# Nanobody design against a YueH family protein

The target is a YueH family protein from Bacillaceae.

Target sequence: MKIRKNFLEGLEQKVFIYENKKEEFFVIAVPDIQWSYSFTYEEEHMQTKLMQSLKERIAPETAEILSSRILQWTTEM

Starting nanobody, numbered sequentially along the chain: QVQLQESGGGLVQAGGSLRLSCAASAAIDDDWWVGWYRQAPGKERAAAAAALGPGNTYAADSVKGRFTISRDNAKNTVYLQMNSLKPEDTAVYYCAAATLDRILRKYWGQGTQVTVSS

Co-folded model of the target and the binder:
Amino acid sequence: MKIRKNFLEGLEQKVFIYENKKEEFFVIAVPDIQWSYSFTYEEEHMQTKLMQSLKERIAPETAEILSSRILQWTTEM
Amino acid sequence: QVQLQESGGGLVQAGGSLRLSCAASAAIDDDWWVGWYRQAPGKERAAAAAALGPGNTYAADSVKGRFTISRDNAKNTVYLQMNSLKPEDTAVYYCAAATLDRILRKYWGQGTQVTVSS
């Protein structure tokens, strides 16, 4: 599991990224905004889905930035 | 399905340069994510460089400024230019590619060994 740092309105937030390579899925959690999301390697349009889910918790511009960062962080793993 | 084959690995002296190639068995274009990973002895495989569509590239901090990813869509080939090589760059290098709409479902190459001698 990897922990990444994101800044929302000047506050640092931890982003927890769990990957199960055997079962081919991810779980992402951001406890500070009470948000989590899970997806498999087969997930289509992942960034859009992440952004739409995040918009329920945070401002749209911030959701776009964080979804893009999560996309990059998961592809790096 | 796409098959990827790396080439261009070998032994090189520290400070030298090497260019890796990755040939794809089918067309890859700007709608594909492409990346190079490496696995050093006793370590987990980790991303070294990637391109997320046209004009967006990534490089790990340990290789930033030294490694450059590029592609030639007409040849269905992805390149990794490695400059100022260090012994720490010694690893098996893997090419990976995925469609942007299913970016976590990667196709992997078999790997090519790069050894950097001091």

Every structure and effect on binding described here is a computed prediction, not a measurement.

## Candidate 1

Q: What happens when Arg102 changes to Glu and Arg105 to Gly, both in the nanobody's CDR3 loop?

A: The pair is expected to reduce affinity sharply. Arg102 forms salt bridges with target Glu42 and Glu44, and Arg105 with target Glu24 and Glu42. Without them no reliable complex is predicted, probably because this acidic patch needs positive partners.

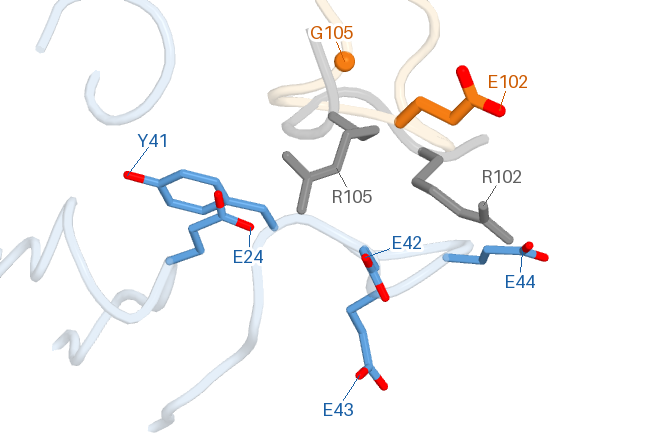
Arg102 to Glu and Arg105 to Gly near target Glu24 and Tyr41 through Glu44, with old side chains gray, new ones orange and target residues blue. The close-ups each come from a single predicted structure, whose polar contacts are dashed; the discussion ignores those that don't recur across predictions.

## Candidate 2

Q: How does the nanobody fare with Trp33 to His in CDR1 and Arg105 to Val?

A: Affinity is expected to fall steeply. Trp33 only grazes target Thr75, whereas Arg105 makes two salt bridges that valine cannot. The latter loss is the likelier cause, but no dependable pose emerges and the replacements cannot be separated.

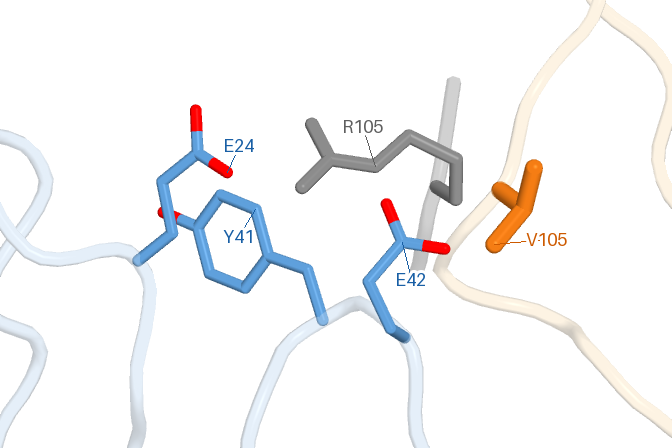
Arg105 to Val beside target Glu24, Tyr41 and Glu42.

## Candidate 3

Q: What follows from Trp33 to Tyr alone?

A: This replacement is expected to enhance affinity and is carried forward. Like tryptophan, tyrosine just brushes target Thr75, but the nanobody's framework Ala47 gains a backbone hydrogen bond with target Glu76. The smaller ring may let the target's helix settle more snugly.

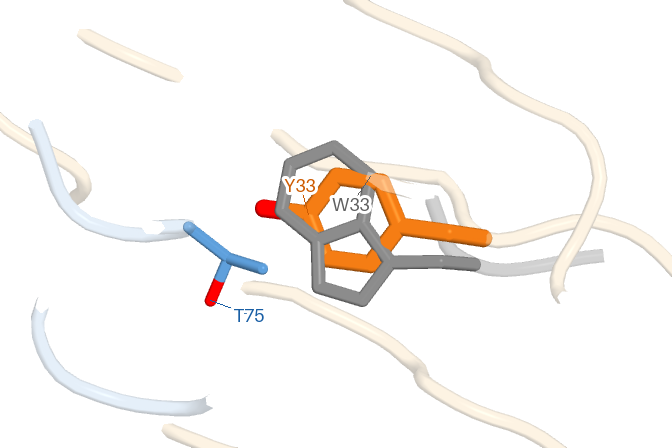
Trp33 to Tyr beside target Thr75.

## Candidate 4

Q: What does Arg105 to Lys do to the best design so far?

A: It is expected to reduce affinity. Lysine keeps the salt bridges to target Glu24 and Glu42, although nanobody Leu104 loses contact with target Thr75. Charge alone seems insufficient, and arginine's broad guanidinium group may hold the two carboxylates in a better arrangement.

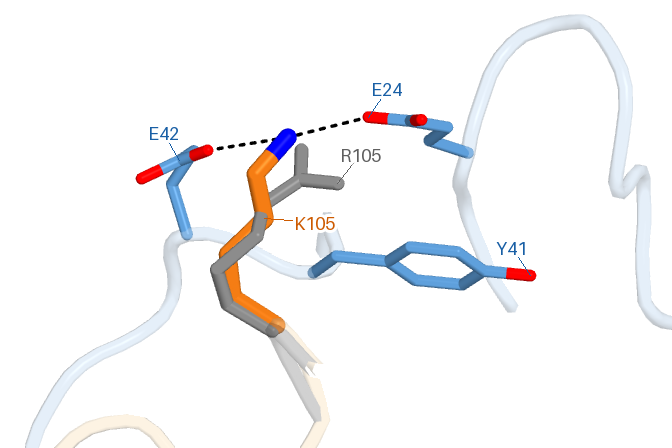
Arg105 to Lys near target Glu24, Tyr41 and Glu42.

## Candidate 5

Q: What is the effect of Asp101 to Asn with Lys106 to Asn, both in CDR3?

A: A large reduction in affinity is expected. Asp101 makes a backbone hydrogen bond with target His45, and Lys106 bonds to the backbone of target Thr75. The candidate cannot be placed with confidence, so it is unclear which replacement is responsible.

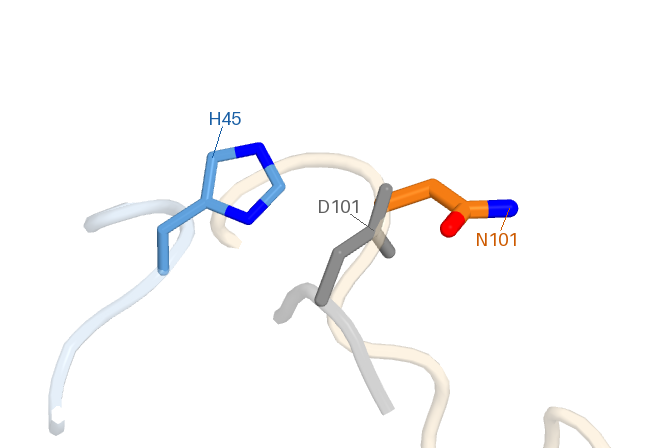
Asp101 to Asn near target His45, overlaid on the earlier design's pose.

## Candidate 6

Q: How does Arg105 to His compare with the best design so far?

A: Histidine is expected to reduce affinity greatly. It touches and hydrogen-bonds to target Glu42, but both salt bridges and the packing against target Tyr41 disappear. Shorter and mostly uncharged, it probably cannot span the two glutamates.

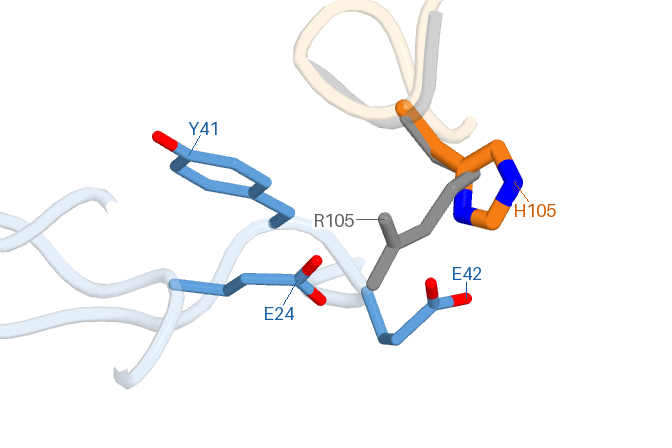
Arg105 to His with target Glu24, Tyr41 and Glu42.

## Candidate 7

Q: What happens with Leu104 to Ser in CDR3?

A: Serine is expected to enhance affinity, and it joins Tyr33 in the best design so far. Leucine lies against target Phe26, Phe39, Tyr41, Thr74 and Thr75, while serine retains only Tyr41. The contacts do not explain the gain, though a smaller residue might ease crowding.

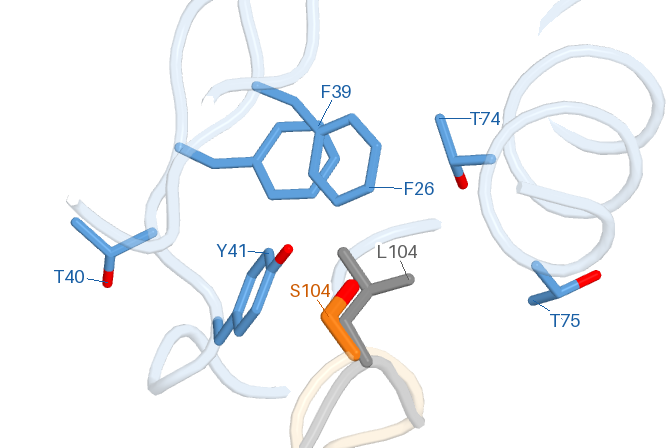
Leu104 to Ser among target Phe26, Phe39, Thr40, Tyr41, Thr74 and Thr75.

## Candidate 8

Q: What comes of Tyr58 to Leu in CDR2?

A: Affinity is expected to drop substantially. Tyrosine rests against Gln72 and Glu76 on the target's helix, and leucine yields no trustworthy pose. A branched, wholly nonpolar side chain may be a poor match for these polar neighbors.

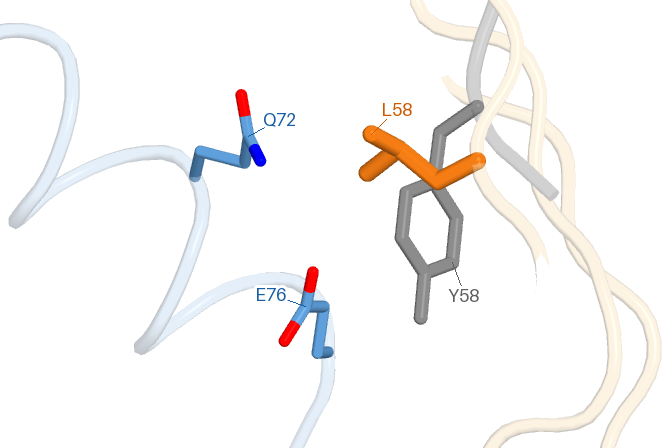
Tyr58 to Leu near target Gln72 and Glu76.

## Candidate 9

Q: What if Ser104 changes to Leu and Arg105 to Gly?

A: Together they are expected to reduce affinity severely, and the binding mode becomes uncertain. Leucine undoes the previous gain, while glycine removes the side chain that bridges target Glu24 and Glu42. Because earlier designs dock with Leu104, glycine is the likelier problem.

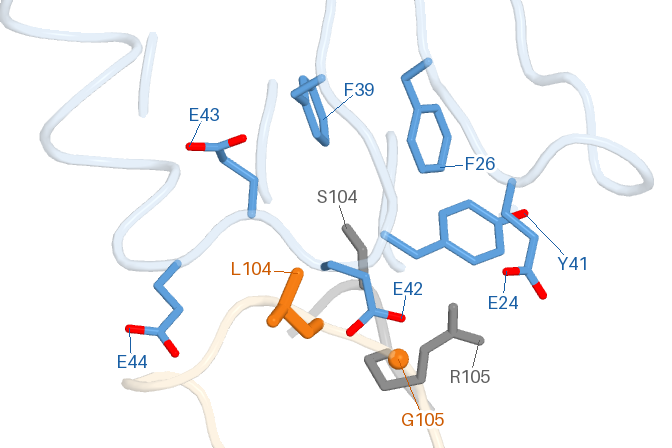
Ser104 to Leu and Arg105 to Gly, overlaid on the earlier pose, with target Glu24, Phe26, Phe39 and Tyr41 through Glu44.

## Candidate 10

Q: What does Arg105 to Pro do?

A: The expected result is much lower affinity, with no convincing complex. Besides its salt bridges, Arg105 shares a backbone hydrogen bond with target Tyr41. Proline has neither a charge nor a backbone NH, and its ring may also distort the loop.

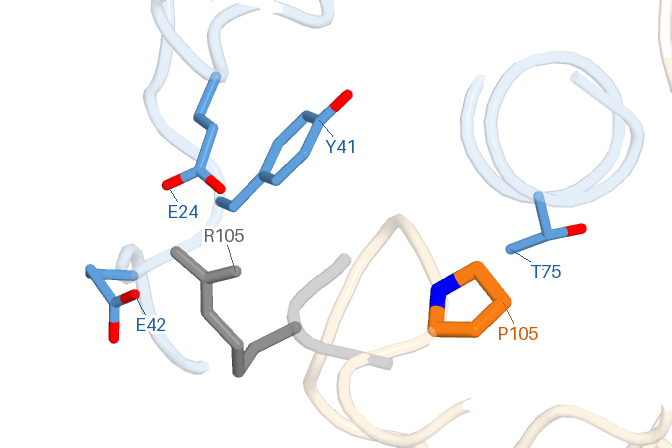
Arg105 to Pro, overlaid on the earlier pose, near target Glu24, Tyr41, Glu42 and Thr75.

## Candidate 11

Q: How does the design respond to Arg102 to Lys?

A: Affinity is expected to stay about the same, and Arg102 is retained. Lysine loses a hydrogen bond to the backbone of target Glu42 but preserves the packing and salt bridges with target Glu42 and Glu44. Either long, positive side chain appears to serve here.

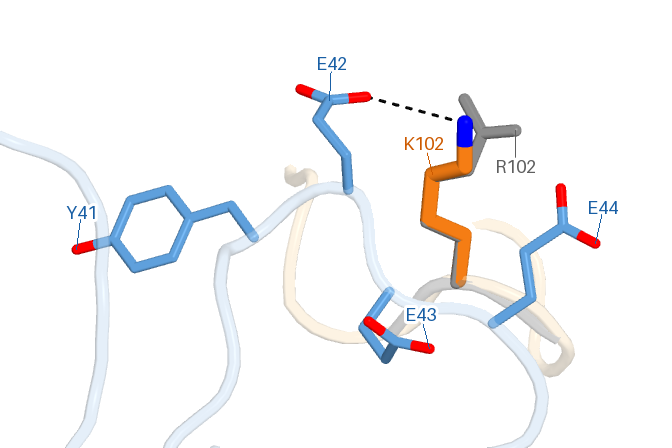
Arg102 to Lys beside target Tyr41, Glu42, Glu43 and Glu44.

## Candidate 12

Q: What is the outcome of Arg105 to Tyr?

A: Tyrosine is expected to reduce affinity by a wide margin. The backbone bond with target Tyr41 survives and the ring meets target Glu42, but both salt bridges vanish. Nanobody Arg102 also loses its bridge to Glu42, and nanobody Asp101 sits close to the like-charged target Glu44. Bulk apparently cannot substitute for charge.

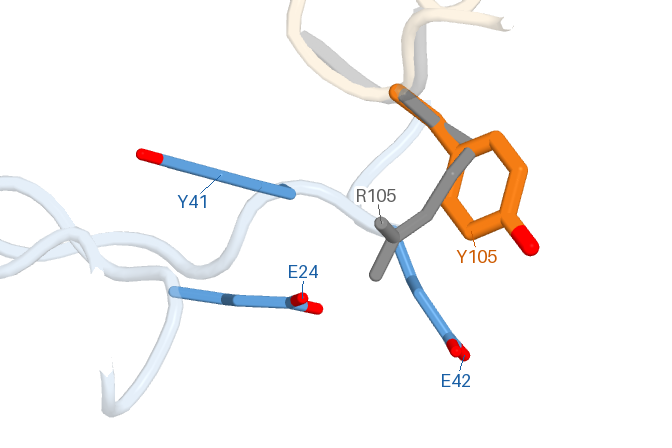
Arg105 to Tyr near target Glu24, Tyr41 and Glu42.

## Candidate 13

Q: How does Arg105 to Lys fare now that Ser104 is present?

A: It is again expected to reduce affinity. Both salt bridges persist, but the backbone bond with target Tyr41 goes, as does the bond from nanobody Arg102 to the backbone of target Glu42. This too suggests that arginine's shape matters.

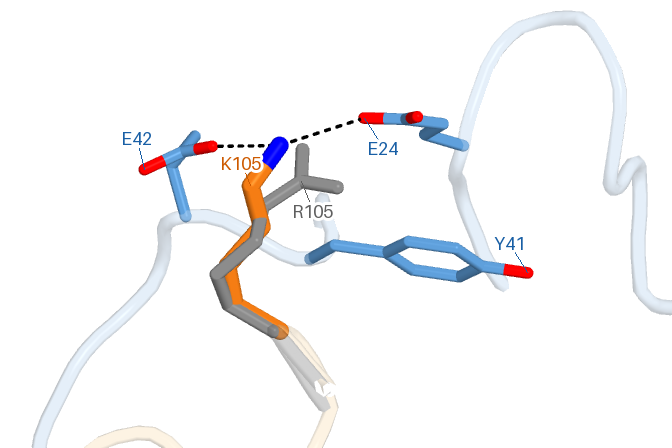
Arg105 to Lys alongside target Glu24, Tyr41 and Glu42.

## Candidate 14

Q: What follows from Tyr58 to Gln?

A: Little change in affinity is expected, so Tyr58 stays. Glutamine gives up the packing on target Glu76 and only skims target Gln72, while nanobody Lys106 gains packing and a hydrogen bond with target Thr75. Given the leucine result, a polar group may matter more here than a ring.

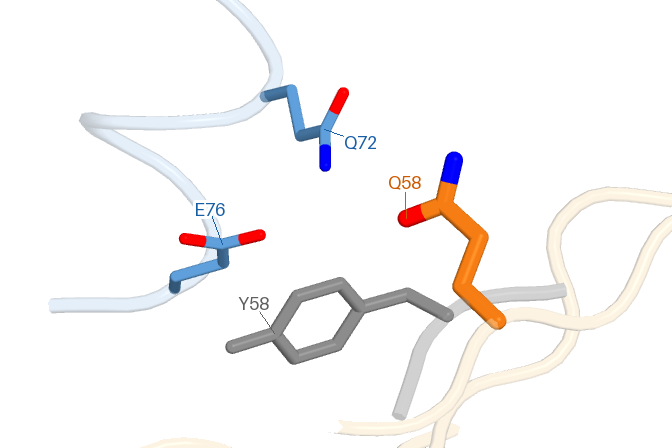
Tyr58 to Gln near target Gln72 and Glu76.

## Candidate 15

Q: What happens with Leu52 to Lys in CDR2 and Asp101 to Val?

A: The pair is expected to enhance affinity, and both are carried forward. Leu52 scarcely reaches target Gln72, and lysine makes no lasting contact. Valine keeps the backbone bond and packing with target His45 and adds packing on target Glu44, while nanobody Lys106 engages target Thr75. Removing a negative charge near the acidic loop plausibly helps, but neither replacement is tested alone.

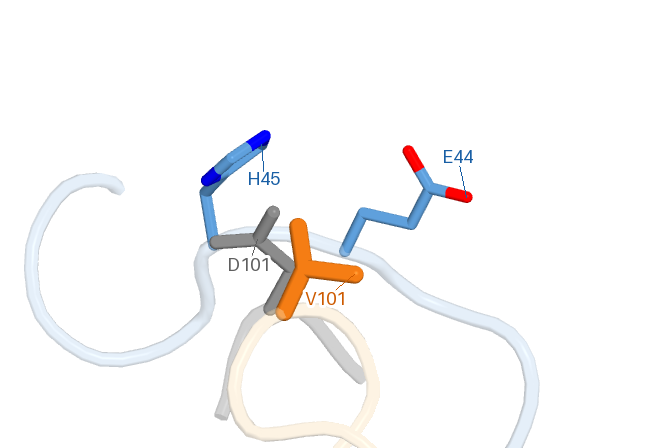
Asp101 to Val beside target Glu44 and His45.

## Candidate 16

Q: What is the effect of Val101 to Pro with Ser104 to Arg?

A: These replacements are expected to reduce affinity heavily, leaving no credible pose. Proline could disrupt the backbone bond with target His45, and arginine may be too large for serine's place beside target Tyr41. Either or both could be responsible.

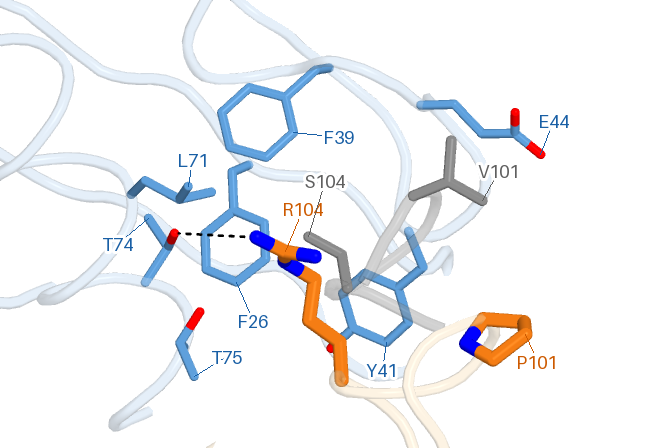
Val101 to Pro and Ser104 to Arg with target Phe26, Phe39, Tyr41, Glu44, Leu71, Thr74 and Thr75.

## Candidate 17

Q: How does Val101 to Gln compare with the best design so far?

A: Affinity is expected to be essentially unchanged, and Val101 remains. Glutamine loses the packing on target Glu44 but maintains both packing and the backbone bond with target His45. The position seems to accept quite different neutral side chains.

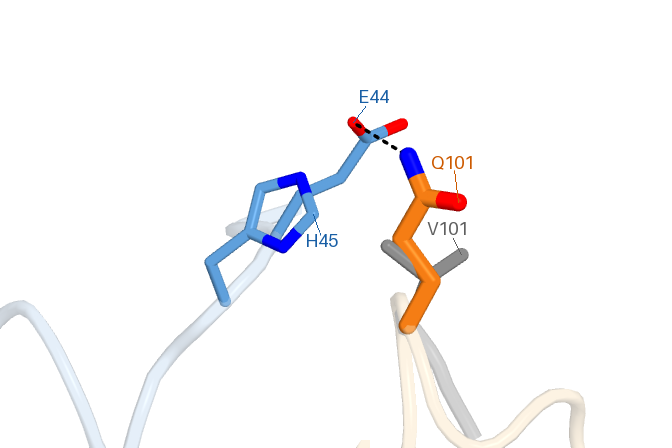
Val101 to Gln near target Glu44 and His45.

## Candidate 18

Q: What does Arg102 to Glu do on its own?

A: Expected affinity falls dramatically, and the prediction finds no reliable docking arrangement. A residue that bridges target Glu42 and Glu44 now carries their own charge. Since lysine is tolerated, lost attraction and added repulsion are the likely reasons.

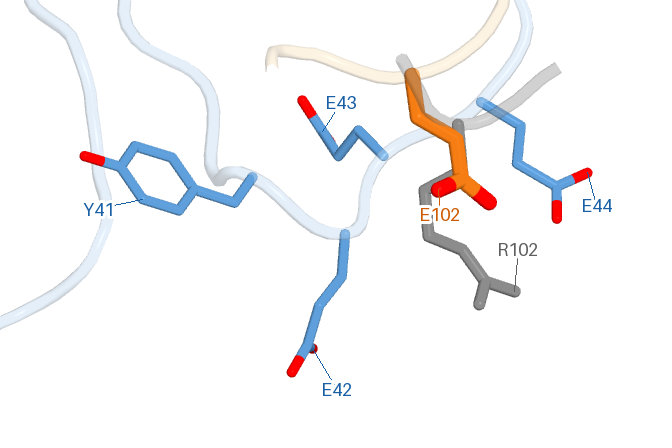
Arg102 to Glu beside target Tyr41, Glu42, Glu43 and Glu44.

## The best design overall

Candidate 15 is the best, combining Trp33 to Tyr, Leu52 to Lys, Asp101 to Val and Leu104 to Ser. Its interface is predicted with confidence, and it is expected to have much higher affinity than the starting nanobody.

Final sequence: QVQLQESGGGLVQAGGSLRLSCAASAAIDDDWYVGWYRQAPGKERAAAAAAKGPGNTYAADSVKGRFTISRDNAKNTVYLQMNSLKPEDTAVYYCAAATLVRISRKYWGQGTQVTVSS

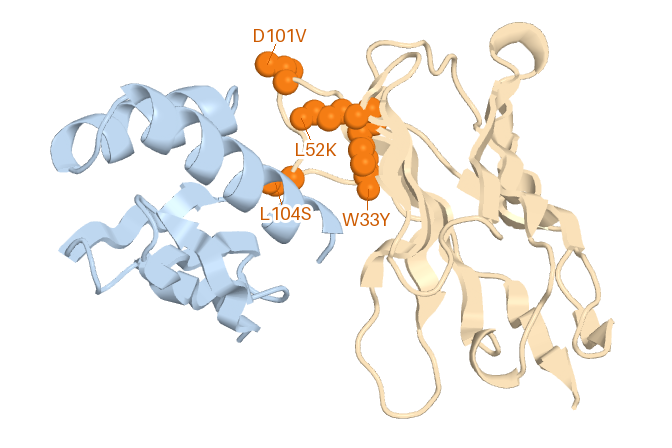
The whole final complex, with the target pale blue, the nanobody pale orange and side chains that differ from the start as orange spheres.

## What this target wants from a binder

The predictions favor positive charge in CDR3 facing target Glu24, Glu42 and Glu44. Nanobody position 105 does best with arginine, while position 102 accepts arginine or lysine. Around them, the favored choices are a small serine at 104 and neutral valine or glutamine at 101, with backbone bonds from 101 to target His45 and from 105 to target Tyr41.

On the target's helix, Thr75 and Glu76 are held by nanobody Tyr33, Tyr37, Ala47, Tyr58, Ile103 and Lys106. Tyrosine is preferred to tryptophan at 33, and tyrosine or glutamine suits 58.

The predictions argue against glutamate at 102, leucine at 58 and every tested substitute for Arg105. Proline at 101, arginine at 104 and asparagine at 101 or 106 are suspect, though each appears only in a paired replacement.